# Substitutions in a minibinder against an Actinomycetota phosphatase

The surface that this binder covered, on a phosphatase from Actinomycetota, was made mostly of loops. It offered threonines, a small alanine and exposed backbone, with arginines, histidines and glutamates around them.

Target sequence: MQEPKRFWWARQRKLIALERPGGGGRSHRPQRRKAELAWLEANGVRFVVSTMTTRHNLSDYERLGLEHHHTPVASAETGAEALEELLAVLRRELRRAGAVAVHGNRHTDFVAAVCAAHLHETRGVDPAEGLAGAMEAGLGVTPEACALLGVDYEDAVQPRSAMAASTSAGRSVTT

Starting binder, 80 residues: GAAEKRRILVRFNKELQRASDRMSPSDFLEYLKQQYQEISSNSDPGSPLANSALEILGNIIEMTRDYVEELEEEQGIQPQ

Folding the sequences together gives this model.
């Protein structure tokens, strides 16, 4: 089995965001797909969401007995309905035993936003902090994905030390 | 404004998905290329709406082309 090259455990052992298992775009290899799917199963993944606009990988999920949901998303800019659909899917599927994987093709911005939105609604995590966590894990995040969550891109990419220094400069911050 | 642009692009996406349901992956790839060419040829170079539509089409074209190629490789490997 083989670890995916780019992934984020948004919830350790419960929710993982990644690029297409096997590699996104032209870097895709069938042997890598099998190895990465084995890795996902070994780490407890029992349900898979694909946001690819094609049916890539779905036959493998069926063959492996991995339950799945397919919601095509061409861009984060137009992904608001898909986001609401996927939040409902995550609410349902994360109550079950096992972990859920959410993937796109080579672009990870929408799946990062899905997982950040999930953390916000279930654990009160600020969406900017959730997206920053995705970037720290190595996912690409775009201004469009930030806008989907009502976040300015600059707030997600701003170093936490700069935010902390600003907060510690004075007395209690109230409006 | 930005809200109207977003609504137009969402409808455009839905129309593309409906077209995909009516066609083979190969036919859909050709349909997408035609739509890309029409928008590219008929739009002002700086149009934000046209640029967003071309980006959406480009993303779908890339994935659809890769999918068609994978299906062709599978067909070429399986004896009939």
């Amino acid at each position: 089995m083989q670890e995916p090259k780019r992934f984020w455990w948004a919830r350790q052992r419960k929710l993982i965001a990644l690029e297409r298992p096997g590699g996104g775009g032209r870097s895709h290899r069938p042997q890598r797909r099998k190895a990465e799917l084995a890795w996902l199963e070994a780490n407890g993944v029992r349900f898979v969401v694909s946001t690819m606009t094609t049916r890539h990988n779905l036959s493998d999920y069926e063959r492996l007995g991995l339950e799945h949901h397919h919601t095509p998303v061409a861009s984060a800019e137009t992904g608001a309905e898909a986001l609401e659909e996927l939040l409902a899917v995550l609410r349902r599927e994360l109550r079950r035993a096992g972990a859920v994987a959410v993937h796109g093709n080579r672009h990870t911005d929408f799946v990062a936003a899905v997982c950040a939105a999930h953390l916000h609604e279930t654990r009160g995590v600020d969406p900017a902090e959730g997206l920053a966590g995705a970037m720290e894990a190595g996912l690409g995040v775009t201004p469009e994905a930030c806008a989907l969550l009502g976040v300015d891109y600059e707030d997600a990419v701003q170093p936490r030390s700069a935010m902390a220094a600003s907060t510690s400069a004075g007395r209690s911050v109230t409006t | 404004g930005a809200a109207e642009k977003r609504r137009i692009l969402v409808r455009f996406n839905k129309e593309l998905q409906r077209a995909s349901d009516r066609m083979s992956p190969s036919d859909f790839l050709e349909y997408l290329k035609q739509q890309y060419q029409e928008i590219s040829s008929n739009s002002d170079p700086g149009s934000p709406l046209a640029n967003s539509a071309l980006e959406i089409l480009g993303n779908i074209i890339e994935m659809t082309r890769d999918y068609v190629e994978e299906l062709e490789e599978e067909q070429g490997i399986q004896p009939q």

All structures and outcomes here were computed, so each verdict reflects a predicted interface and not a laboratory measurement.

The binder met the target with its first and third helices. Each step made substitutions in the incumbent, the best design up to that point, and was compared with it. Substituted residues always belong to the binder, and their contact partners to the target.

## Step 1: Asn13Phe and Arg65Asp

Asn13, in helix 1, grazed the target's Ala74 and Thr78, while Arg65, in helix 3, sat near the like-charged Arg26. The variant ranked far worse, and no reliable binding arrangement emerged. Removing a repulsion looks attractive, but phenylalanine may have been too bulky at 13. The two effects could not be separated.

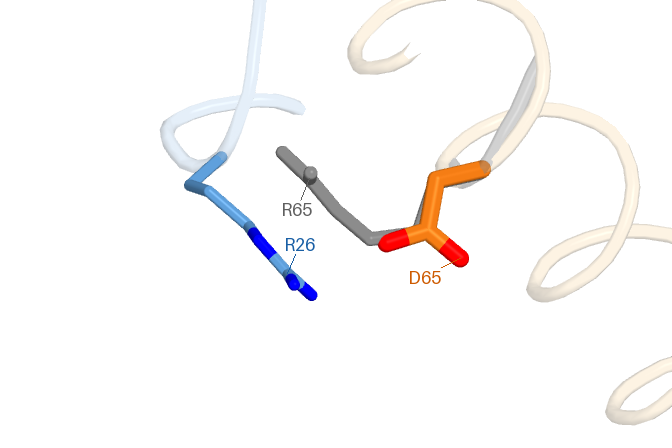
Arg65Asp, overlaid on the earlier pose near Arg26, with the old side chain gray, the new one orange and target residues blue. Throughout, dashed lines are the polar contacts of just the one model drawn; the text goes by what most predictions agree on, which may be fewer bonds.

## Step 2: Lys14Arg and Arg65Lys

Lys14, in helix 1, formed a salt bridge with Glu81, and Arg65 still lay near Arg26. This pair ranked lower. Arg14 kept the bridge and Lys65 had no persistent partner. Elsewhere, the binder's Asn59 lost its hydrogen bond to the Ala74 backbone and its Glu69 lost a bridge to Arg26, suggesting that even charge-preserving swaps could shift the fit.

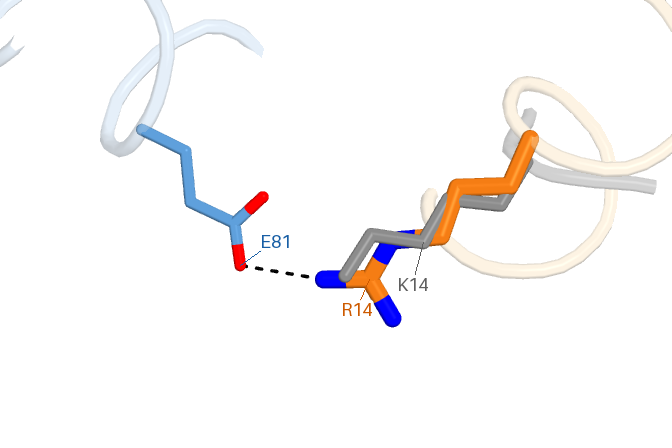
Lys14Arg beside the target's Glu81.

## Step 3: Tyr67Arg

Tyr67, in helix 3, rested against Thr54, Arg55 and His56. Arginine was expected to hurt badly, and the binder's placement became uncertain. The broad ring probably supported this loop in a way that a flexible chain could not, particularly a positive one beside Arg55.

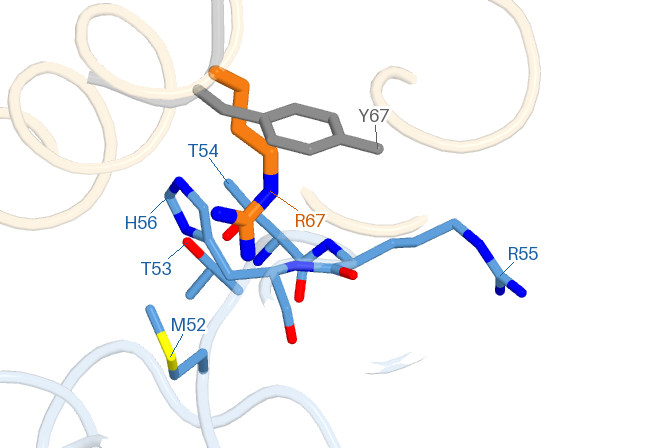
Tyr67Arg, overlaid on the earlier pose, with target residues Met52 through His56.

## Step 4: Ser26Ala

The binder's Ser26 lay in helix 2, without lasting contact with the target. The variant ranked better and became the incumbent. Ala26 made no contact either, and the binder's Glu69 lost its bridge to the target's Arg26. The contacts did not explain the gain, though alanine may have favored the helix.

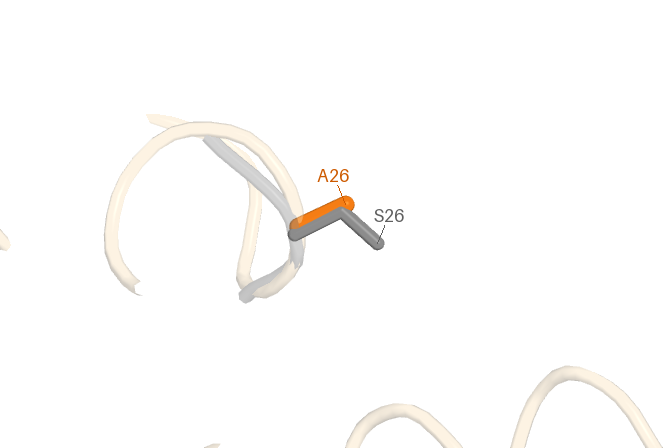
Ser26Ala, with no target residue near enough to draw.

## Step 5: Asp66His

Asp66, in helix 3, only brushed Gly25 and His56. Histidine gave what was expected to be a much weaker binder, with no dependable pose. A small acid probably suited this arginine-rich region better than a larger, mostly neutral ring.

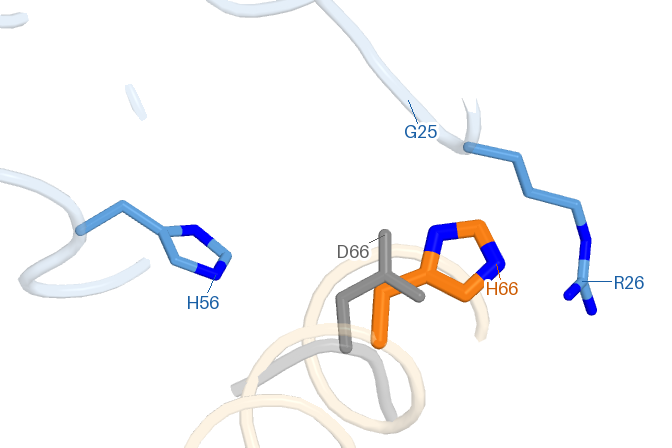
Asp66His with the target's Gly25, Arg26 and His56.

## Step 6: Leu9Thr and Glu62Ser

Leu9, in helix 1, lightly touched Glu77 and Thr78. Glu62, in helix 3, lay against Arg106 and formed a salt bridge with it. Together the substitutions ranked far lower, leaving the docking unresolved. Serine lacks the charge and reach for that bridge, although threonine could also have weakened helix 1.

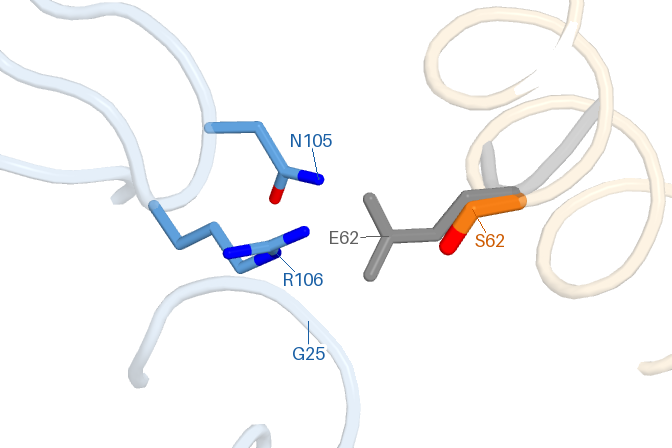
Glu62Ser, overlaid on the earlier pose, with Gly25, Asn105 and Arg106.

## Step 7: Asn42Gly and Met63Gln

Asn42, in helix 2, had no regular target partner, whereas Met63, in helix 3, nestled against Met52, Thr53 and Asn105. The result was expected to be a stronger binder, and both substitutions were carried forward.

Gly42 stayed clear of the target. Gln63 remained against Thr53 and Asn105 and added hydrogen bonds to the Thr53 backbone and side chain. Glutamine has roughly methionine's reach with a polar tip, which plausibly suited this loop, but a contribution from Gly42 could not be excluded.

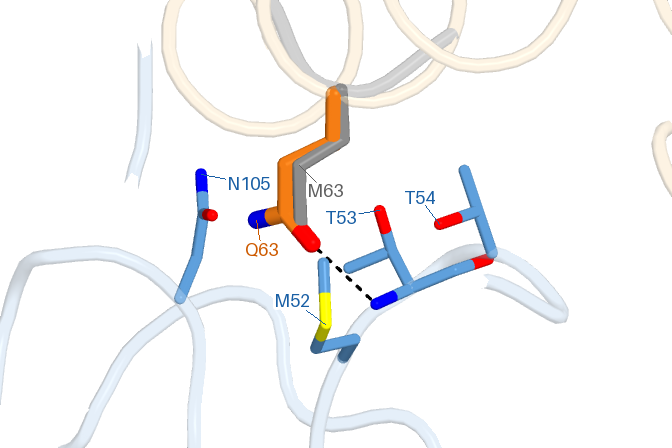
Met63Gln among Met52, Thr53, Thr54 and Asn105.

## Step 8: Ile39Val

Ile39, in helix 2, did not engage the target. Valine left the ranking essentially unchanged and was not kept. It made no contact either, so the lost methyl group apparently mattered little.

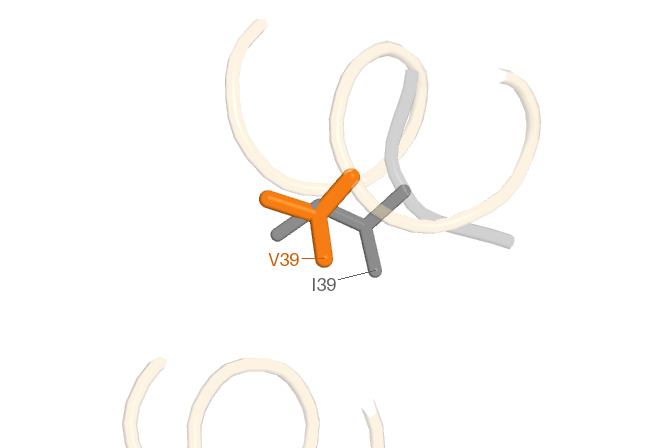
Ile39Val, with no target residue in drawing range.

## Step 9: Ile60Leu and Glu70Leu

In helix 3, Ile60 leaned on Thr53 and Ala74, and Glu70 made a salt bridge with Arg20 and a hydrogen bond with His56. The pair ranked much worse. Leu60 retained its partners, but Leu70 merely skimmed His56. Losing the acid's polar contacts was the likelier cause, though neither substitution was tested alone.

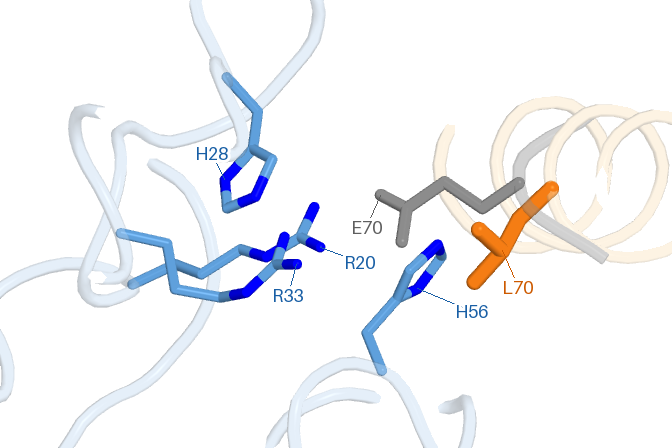
Glu70Leu with Arg20, His28, Arg33 and His56.

## Step 10: Glu62Leu and Gln63Asn

Glu62 was paired with Arg106, and Gln63 was hydrogen-bonded to Thr53 while touching Asn105. These substitutions were expected to hurt. Leu62 lost contact with the target. Asn63 hydrogen-bonded to Thr53 and Asn105 but lost the backbone bond and the close packing, probably because it was shorter. A new bridge from the binder's Glu70 to Arg33 evidently did not compensate.

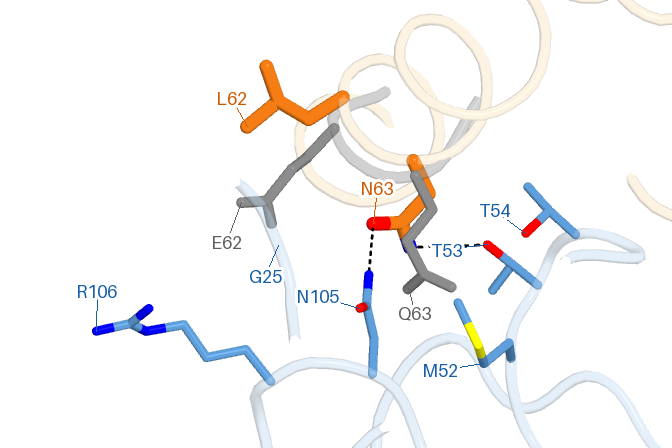
Gln63Asn and Glu62Leu with Gly25, Met52, Thr53, Thr54, Asn105 and Arg106.

## Step 11: Leu9Gln and Glu70Leu

Leu9 now rested on Glu77, and Glu70 held Arg20 and His56. The variant ranked far below the incumbent and had no trustworthy pose. This repeat of Glu70Leu strengthened the case for an acid at 70, although making position 9 polar may have contributed.

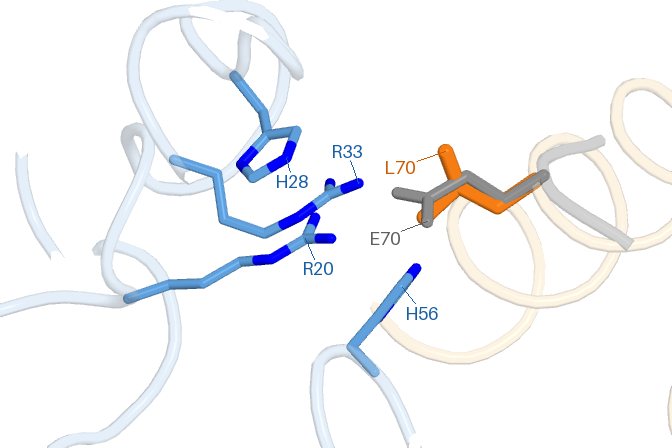
Glu70Leu, overlaid on the earlier pose, near Arg20, His28, Arg33 and His56.

## Step 12: Gln63Val and Tyr67Asn

Gln63 bonded to Thr53, while Tyr67 covered Thr54 through His56 and shared a backbone hydrogen bond with His56. A far weaker binder was expected from this pair, and its position could not be settled. Valine has no polar tip and asparagine no ring, so both supports for this loop were probably compromised.

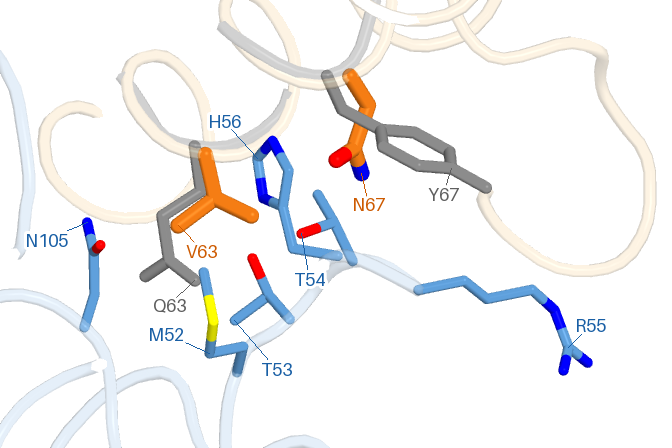
Gln63Val and Tyr67Asn, overlaid on the earlier pose, with Met52 through His56 and Asn105.

## Step 13: Leu9Tyr and Val10Leu

In helix 1, Leu9 contacted Glu77 and Val10 contacted Thr78. The combination ranked much lower. Tyr9 spanned Glu77 and Thr78, and Leu10 moved onto Glu81. The binder's Lys14 lost its bridge to Glu81 and its Glu62 sat less closely against Arg106, though Glu70 gained a bridge to Arg33. The extra bulk may have displaced helix 1.

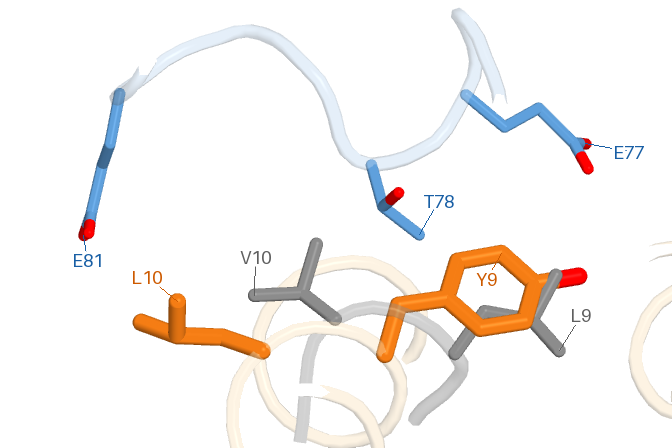
Leu9Tyr and Val10Leu with Glu77, Thr78 and Glu81.

## Step 14: Val10Ile and Gln63Glu

Val10 sat against Thr78, and Gln63 against Thr53 and Asn105. The ranking scarcely moved, so the incumbent stayed. Ile10 only grazed Thr78, while Glu63 preserved the Thr53 hydrogen bonds and also reached Met52. The binder's Leu9, Asn13 and Ile56 gained contacts, but Lys14 lost its bridge and Tyr67 loosened. These changes may have canceled out.

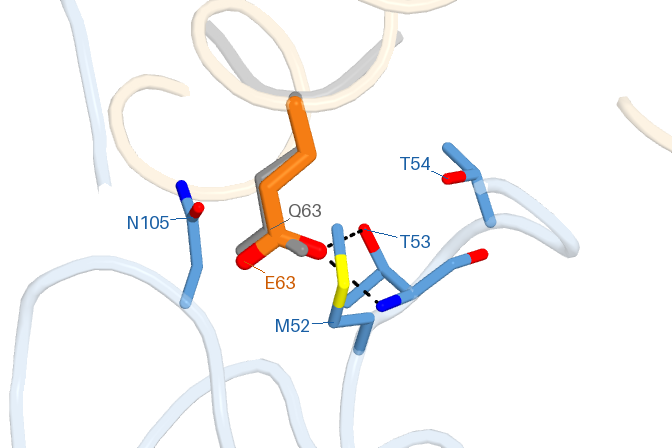
Gln63Glu with Met52, Thr53, Thr54 and Asn105.

## Step 15: Gln63Glu

Here Gln63, the partner of Thr53 and Asn105, was changed alone. The variant ranked about level and was not adopted. Glu63 again kept the Thr53 bonds, and among other shifts the binder's Asp66 took over the Arg20 bridge from Glu70. Length and hydrogen bonding seemed to matter more than charge at 63. By comparison with step 14, Val10Ile also appeared roughly neutral.

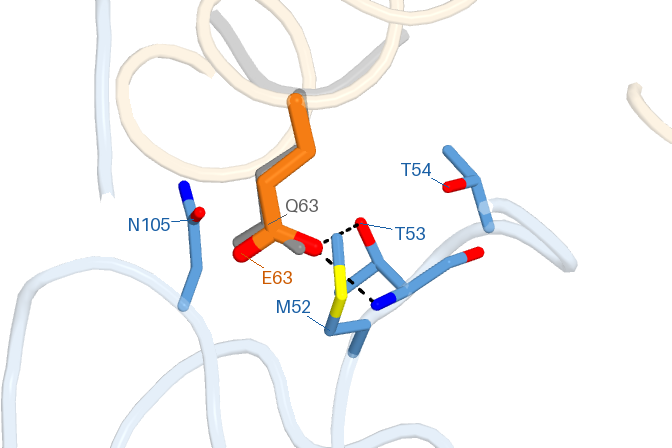
Gln63Glu as a single substitution, beside Met52, Thr53, Thr54 and Asn105.

## Step 16: Asn13Ser and Glu55Lys

Asn13 lay at the edge of Ala74 and Thr78, and Glu55, in helix 3, had no stable target contact. This variant ranked higher and became the incumbent.

Ser13 kept the same light contacts, and Lys55 just reached Glu144. The binder's Glu70 switched from Arg20 to Arg33, and Tyr67 lost its backbone bond to His56. A more favorable charge near Glu144 or a smaller residue at 13 could have helped, but neither was isolated.

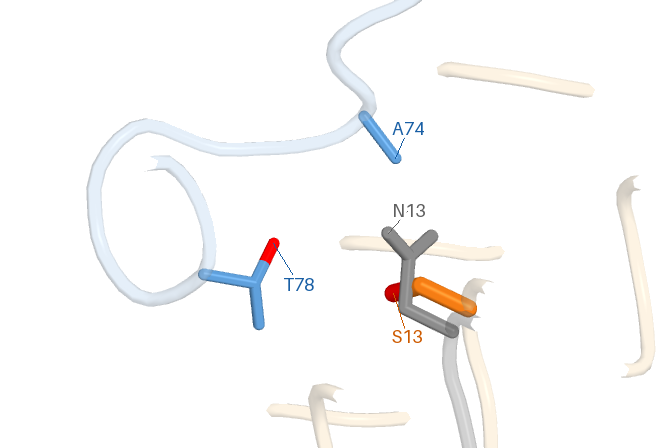
Asn13Ser beside Ala74 and Thr78.

## Step 17: Asn59Trp and Tyr67Gln

Asn59, in helix 3, hydrogen-bonded to the Ala74 backbone, and Tyr67 lay across Thr54, Arg55 and His56. The pair was expected to hurt severely. Trp59 contacted Ser75 and hydrogen-bonded to His107, but Gln67 retained only His56. The binder's Leu9 and Ile60 also slipped off Glu77 and Ala74. Tryptophan may have pushed the binder aside while the missing tyrosine ring weakened its hold.

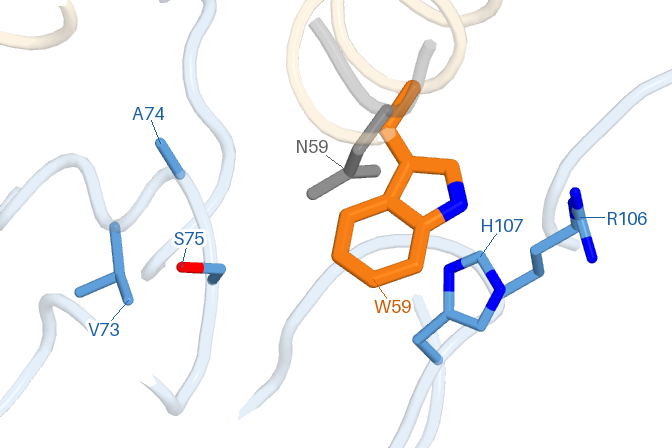
Asn59Trp with Val73, Ala74, Ser75, Arg106 and His107.

## The final design

The best design was the step 16 variant, carrying Asn13Ser, Ser26Ala, Asn42Gly, Glu55Lys and Met63Gln. It ranked far better than the start, and its interface was predicted with confidence.

Final sequence: GAAEKRRILVRFSKELQRASDRMSPADFLEYLKQQYQEISSGSDPGSPLANSALKILGNIIEQTRDYVEELEEEQGIQPQ

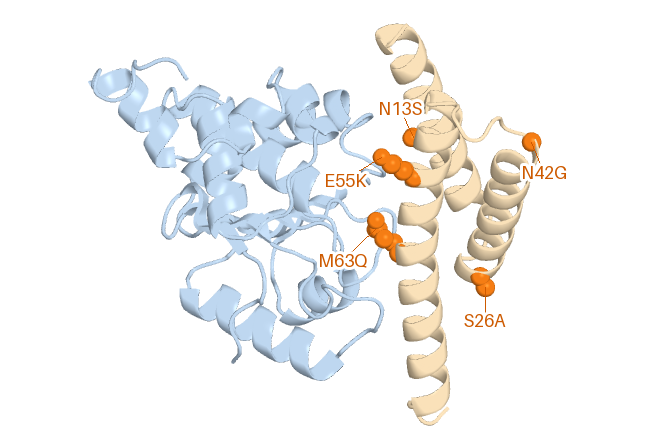
The final complex, with the target pale blue, the binder pale orange and side chains that differ from the start as orange spheres.

## What the predictions favored

Helix 3 carried most of the interface. The predictions favored tyrosine at binder position 67 over the target's Thr54 to His56, and glutamine or glutamate at 63 to reach Thr53. They also favored acids facing the target's arginines: Glu62 at Arg106, Asp66 at Arg20, and Glu70 at Arg33 and His56. Asn59 and Ile60 held the Ala74 region, and Ser52 hydrogen-bonded to Glu77.

On helix 1, the favored design placed Lys5 and Lys14 opposite the target's Glu77 and Glu81, with modest aliphatic side chains at 9 and 10 and a small polar one at 13.

The predictions argued against replacing Tyr67, removing the acids at 62, 66 or 70, shortening residue 63, or adding large aromatics at 9, 13 or 59. Only the warnings for 66 and 67 rested on single substitutions, while the others were inferred from pairs.